Interviewer: The binder covers a patch of loops and short helical stretches on the Demerecviridae D14 protein, where hydrophobic side chains lie among charged ones.

The target is: MTDSRDKGKRGEYLVRDILIEKTGLNWERVPGSGAFGASHGLKGDIYLPISSGKMSKFTIEVKWYQDEQLTSNIMKATSSTLDKWLDQTYREAREMNARPMLVFKKDRGNWLVAIDSEDAEAINPNIATHITYLKNSRAVRIYDFKEFLDAITTEDLLK

The starting 85-residue minibinder is: SQREMVQYAKGYVNWLKGLIKDKAYTRKELKKLYKEAKEADEYMKKLYKRMKKAGSSEELFKLHKEVRKELRETIKVMKKILKED

Co-folded model of the target and the binder:
Amino acid sequence: MTDSRDKGKRGEYLVRDILIEKTGLNWERVPGSGAFGASHGLKGDIYLPISSGKMSKFTIEVKWYQDEQLTSNIMKATSSTLDKWLDQTYREAREMNARPMLVFKKDRGNWLVAIDSEDAEAINPNIATHITYLKNSRAVRIYDFKEFLDAITTEDLLK
Amino acid sequence: SQREMVQYAKGYVNWLKGLIKDKAYTRKELKKLYKEAKEADEYMKKLYKRMKKAGSSEELFKLHKEVRKELRETIKVMKKILKED
């Protein structure tokens, strides 16, 4: 029986490994106490250790759920699961004085990345396919995660 | 900036201290954090040298010294926990 915390933890390691592969930096997973992490200074799921000598521009949140979250429900006025994930991601980024990045997928799907449209415009990745999601007074740009990482420089992810 | 990195290191040390106090770790996780904390201490040593070359403020040197002291104390606590069976 798979605990939802175990699936979340596995997803975090997978995203960490993708980030390491694509950037060459030693990204790490924040250890598993969400309540603890919130009270003690590190937010998000993935960070760069101090030994890297670099700081991430983004607070990175990872979500892995069974079902697709890019459905017609995101078009309704009521809060969708994706909306709740974005609410958390934006809140945590503010707490870290960083920019929001949500990395998410359904079972058997590709990882997707959502960042604020302002950050997407500043980075300006050369990617033809994306979603722009305007809701709750925020504009969010969504790309395929690996395609996004292939289209940017590592410096685009750093302060 | 060097100031941002020192401030980030302060947050990291506070996080480690809280994690240890609350025993919010497995032994495997603590071993990994211990290794990572030692690497962070080596980085703080290199950062000090860069701060000297750059002529950083007395305030920033004081903060760096305080943060590194707390980091080293935390490393000692982790080492003691890991040696106890």

How do they meet?

Designer: Binder helix 1 runs from target M55 to F36, while helix 2 faces target E28 and I50. Structures and outcomes alike are computed, not measured, and reflect how a model judges each variant's interface.

Interviewer: The first step makes M to S at position 5, N to M at 14 and E to A at 36. What happens?

Designer: It is predicted to bind far worse, with no reliable placement. Originally, M5 rests against target G53, K54 and M55, and E36 hydrogen-bonds to target Y47. Either loss could matter.

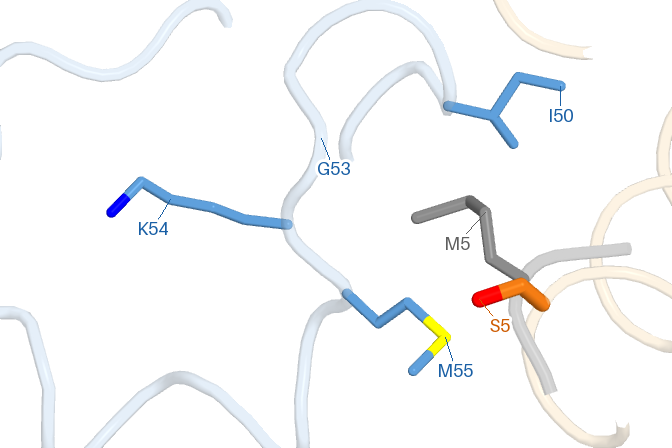
M to S at position 5 near target G53, K54 and M55, with the old side chain gray, the new orange and target residues blue. Each close-up shows one of several predicted models, with close polar atoms joined by dashes; the text goes by what most predictions agree on, which may be fewer bonds.

Interviewer: And L to V at position 33?

Designer: The prediction is essentially unchanged. Both side chains touch target P31, and L33 stays.

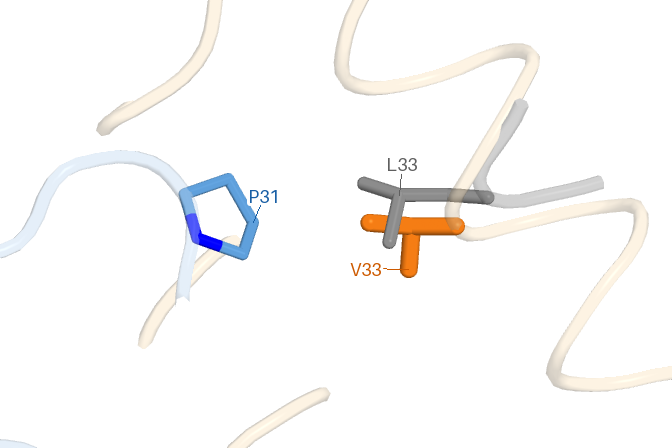
L to V at position 33 beside target P31.

Interviewer: What about E to R at position 36?

Designer: It comes out level and isn't kept. A like-charge pairing with target E28 becomes a salt bridge, but the hydrogen bond to target Y47 goes, perhaps cancelling the gain.

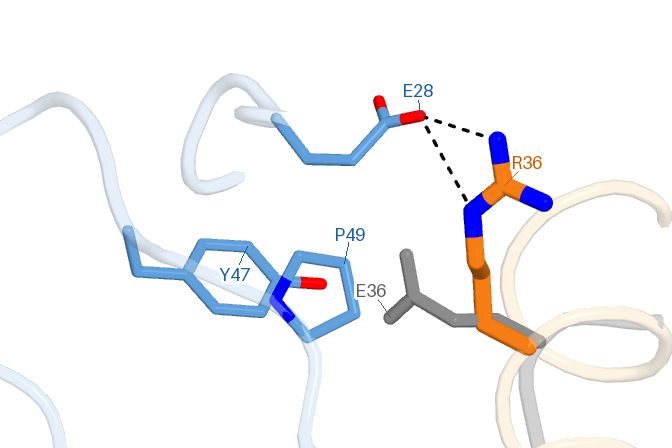
E to R at position 36 with target E28, Y47 and P49.

Interviewer: W to V at position 15, L to F at 19 and A to I at 40?

Designer: That falls far behind, and the model cannot dock it convincingly. W15 and L19 normally cover target P31 and F36, and A40 meets target I50. Changing them together obscures the cause.

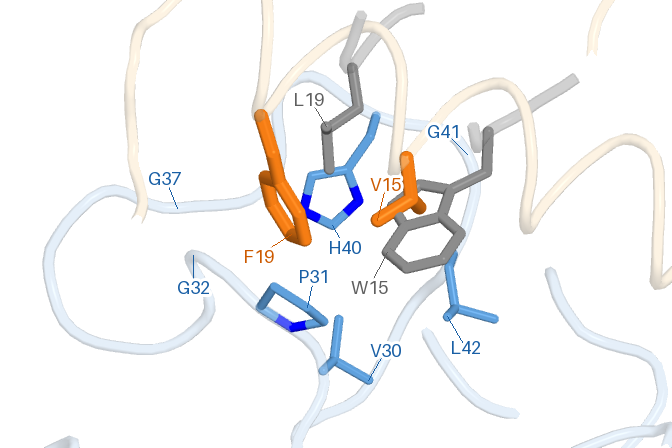
W to V at position 15 and L to F at 19 near target P31, H40 and L42.

Interviewer: M to F at position 5?

Designer: It is predicted to bind far better and becomes the incumbent, the design to beat. The ring keeps methionine's contacts and reaches target I50, as binder A9 now does. It probably fills this hydrophobic site more fully.

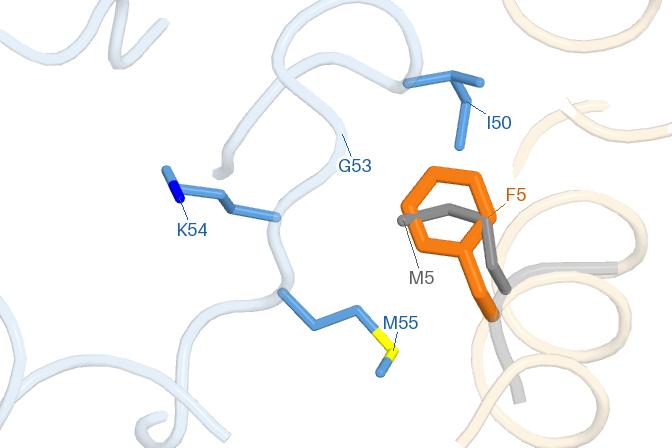
M to F at position 5 with target I50 and M55.

Interviewer: F to Y at position 5, G to D at 18 and E to F at 36?

Designer: This is expected to be a weaker binder. Y5 adds hydrogen bonds to the target backbone and D18 bonds to target H40, but position 36 loses its bond to target Y47. New polar contacts may not repay the cost of shedding water.

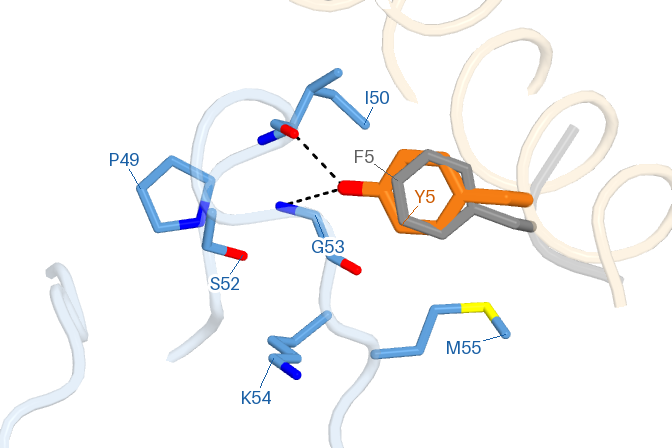
F to Y at position 5 near target I50 and G53.

Interviewer: G to F at position 11, G to A at 18 and D to E at 22?

Designer: They come out ahead and all carry forward. Where glycine offered little, F11 lies against target G41 and M96, with a backbone hydrogen bond to target L42. A18 gains packing against target F36, which position 22 still touches. Replacing glycines may also steady helix 1, though the credit cannot be divided.

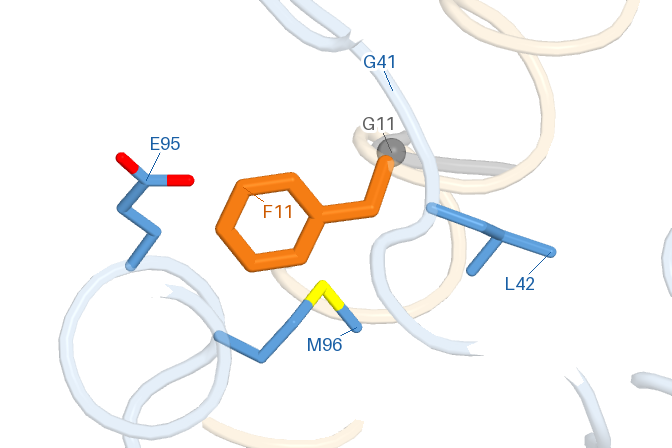
G to F at position 11 with target G41, L42 and M96.

Interviewer: K to E at position 31, Y to R at 48 and E to S at 84?

Designer: Predicted binding hardly moves, so the incumbent stays. These positions in helices 2 and 3 make no lasting target contact.

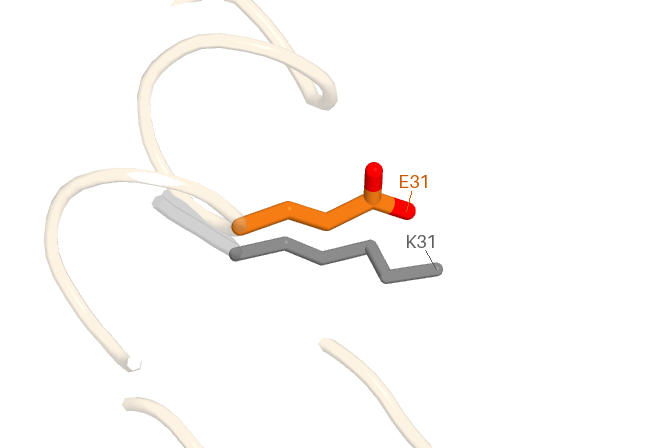
K to E at position 31, with no target residue close enough to draw.

Interviewer: E to V at position 4, A to Y at 9 and F to T at 11?

Designer: The prediction puts it far behind. V4 still meets target M55 and Y9 presses on target I50, but T11 only grazes its site. Binder Y8 also loses its hydrogen bond to the target L48 backbone, suggesting a shifted helix.

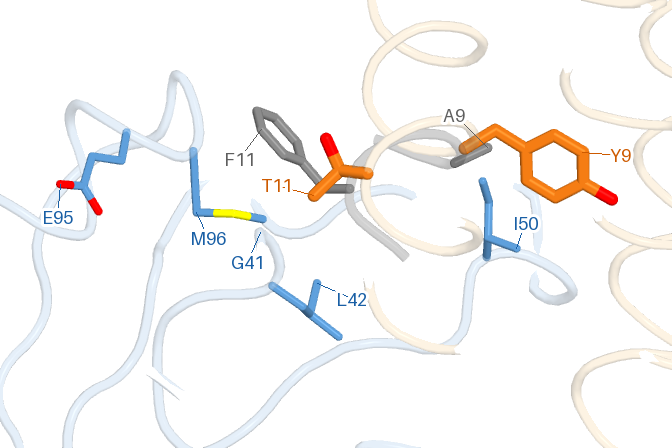
F to T at position 11 and A to Y at 9 near target G41, I50 and M96.

Interviewer: F to L at position 11, E to D at 29 and E to T at 39?

Designer: A much weaker binder is expected. L11 keeps target M96 but loses G41 and the bond to L42. The shorter D29 gives up a salt bridge to target R29, and T39 meeting target S51 apparently doesn't compensate.

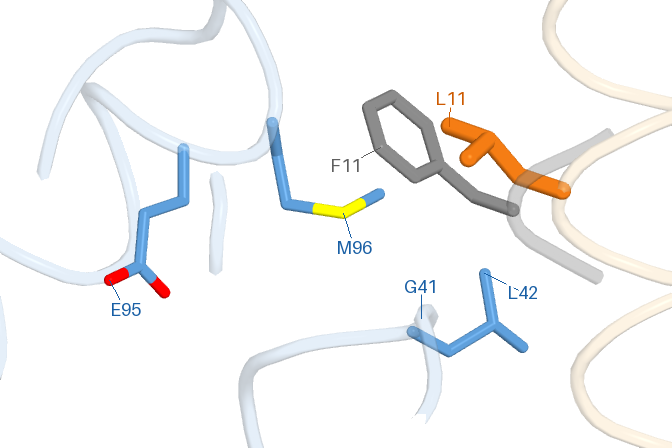
F to L at position 11 with target G41, L42 and M96.

Interviewer: F to W at position 5, E to I at 36 and E to N at 39?

Designer: It is predicted to bind worse. W5 retains phenylalanine's partners, and position 39 stays peripheral. I36 cannot hydrogen-bond to target Y47, which may contribute.

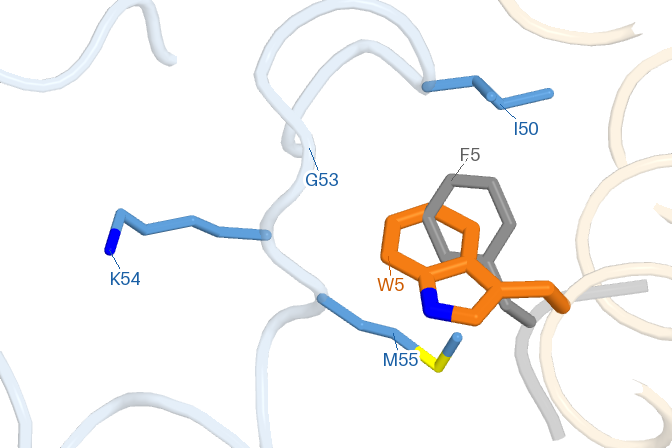
F to W at position 5 beside target I50 and M55.

Interviewer: F to I at position 5?

Designer: That comes out far behind. Isoleucine merely brushes target M55 and loses the ring's other contacts, so shape and reach seem to matter beyond hydrophobicity.

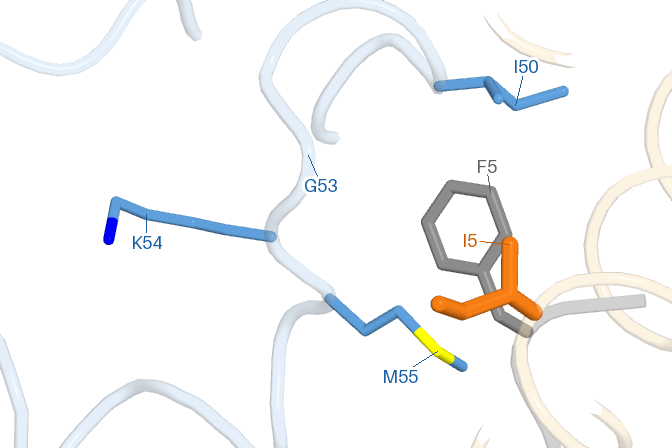
F to I at position 5 near target I50 and M55.

Interviewer: F to Y at position 5, W to I at 15 and E to W at 36?

Designer: Predicted binding is far worse, with no dependable arrangement to inspect. The substitutions alter residues facing target M55, P31 and Y47 at once, so none can be singled out.

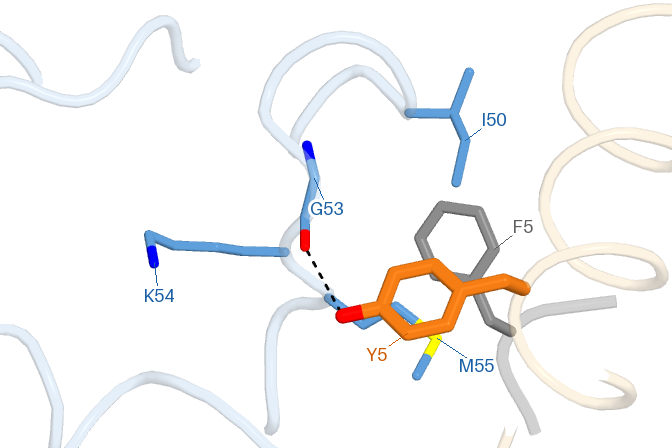
F to Y at position 5 with target I50, G53, K54 and M55.

Interviewer: Y to M at position 8, F to V at 11 and A to Y at 40?

Designer: It is expected to be much weaker. M8 loses target L42, I50 and the bond to L48, while V11 scarcely reaches the target. Those losses seem to outweigh a new hydrogen bond from Y40 to the target I50 backbone.

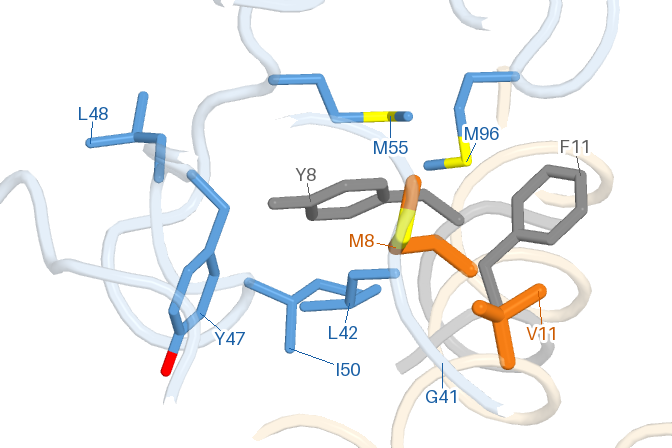
Y to M at position 8 and F to V at 11 near target L42, L48 and M96.

Interviewer: E to D at position 4, F to K at 11 and D to Q at 85?

Designer: The prediction is about even, and the incumbent stands. D4 keeps target M55, and Q85 makes no steady contact. K11 lies along target G41 and M96 and bonds to the E95 backbone, so its long chain may stand in for the ring.

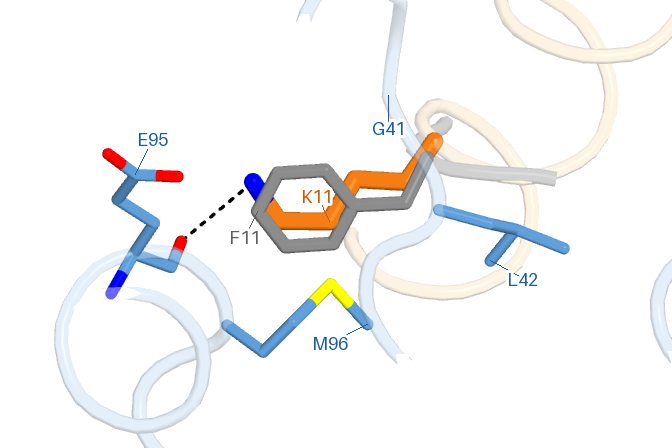
F to K at position 11 with target G41, E95 and M96.

Interviewer: W to G at position 15, F to L at 61 and L to F at 63?

Designer: This is predicted to bind better and becomes the incumbent. G15 surrenders tryptophan's broad packing, but binder Y12 gains target F36 and L42, and N14 bonds to the target H40 backbone. Helix 1 may settle differently, while positions 61 and 63, off the interface, could adjust the fold. The contacts don't fully explain it.

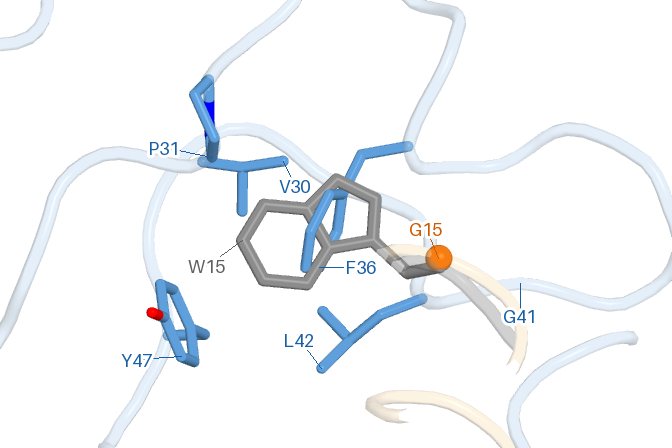
W to G at position 15 near target P31, F36 and L42.

Interviewer: Which design is best overall?

Designer: That one, predicted to bind far better than the start. It carries F5, F11, G15, A18, E22, L61 and F63.

Its sequence is: SQREFVQYAKFYVNGLKALIKEKAYTRKELKKLYKEAKEADEYMKKLYKRMKKAGSSEELLKFHKEVRKELRETIKVMKKILKED

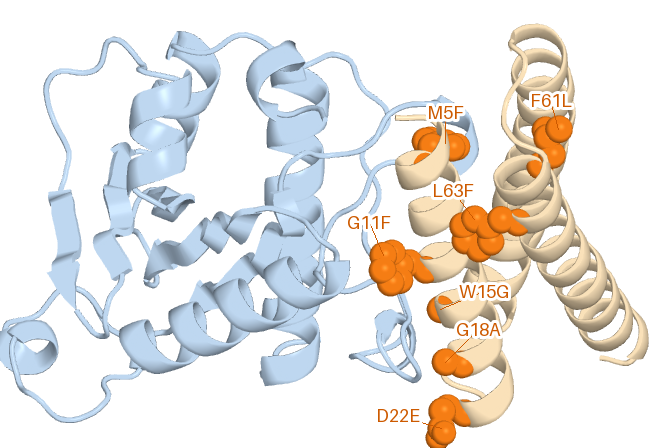
The final complex, with the target pale blue, the binder pale orange and side chains that differ from the start as orange spheres.

Interviewer: What does this target want from a binder?

Designer: The predictions favor an aromatic face on helix 1. The clearest evidence is for F5 against target I50 and M55. Combined substitutions suggest keeping Y8 for its bond to target L48, and a side chain at 11, F or K, that reaches both target G41 and M96. Binder Y12 and L19 provide hydrophobic cover for target F36. On helix 2, long polar E or R suits position 36, whereas every step with a hydrophobic residue there falls behind, always alongside other changes.

They disfavor isoleucine at 5 and, less certainly, T, V or L at 11. Position 15 calls for caution: V and I appear in designs predicted to bind far worse, and glycine comes out ahead in a step that also changes helix 3.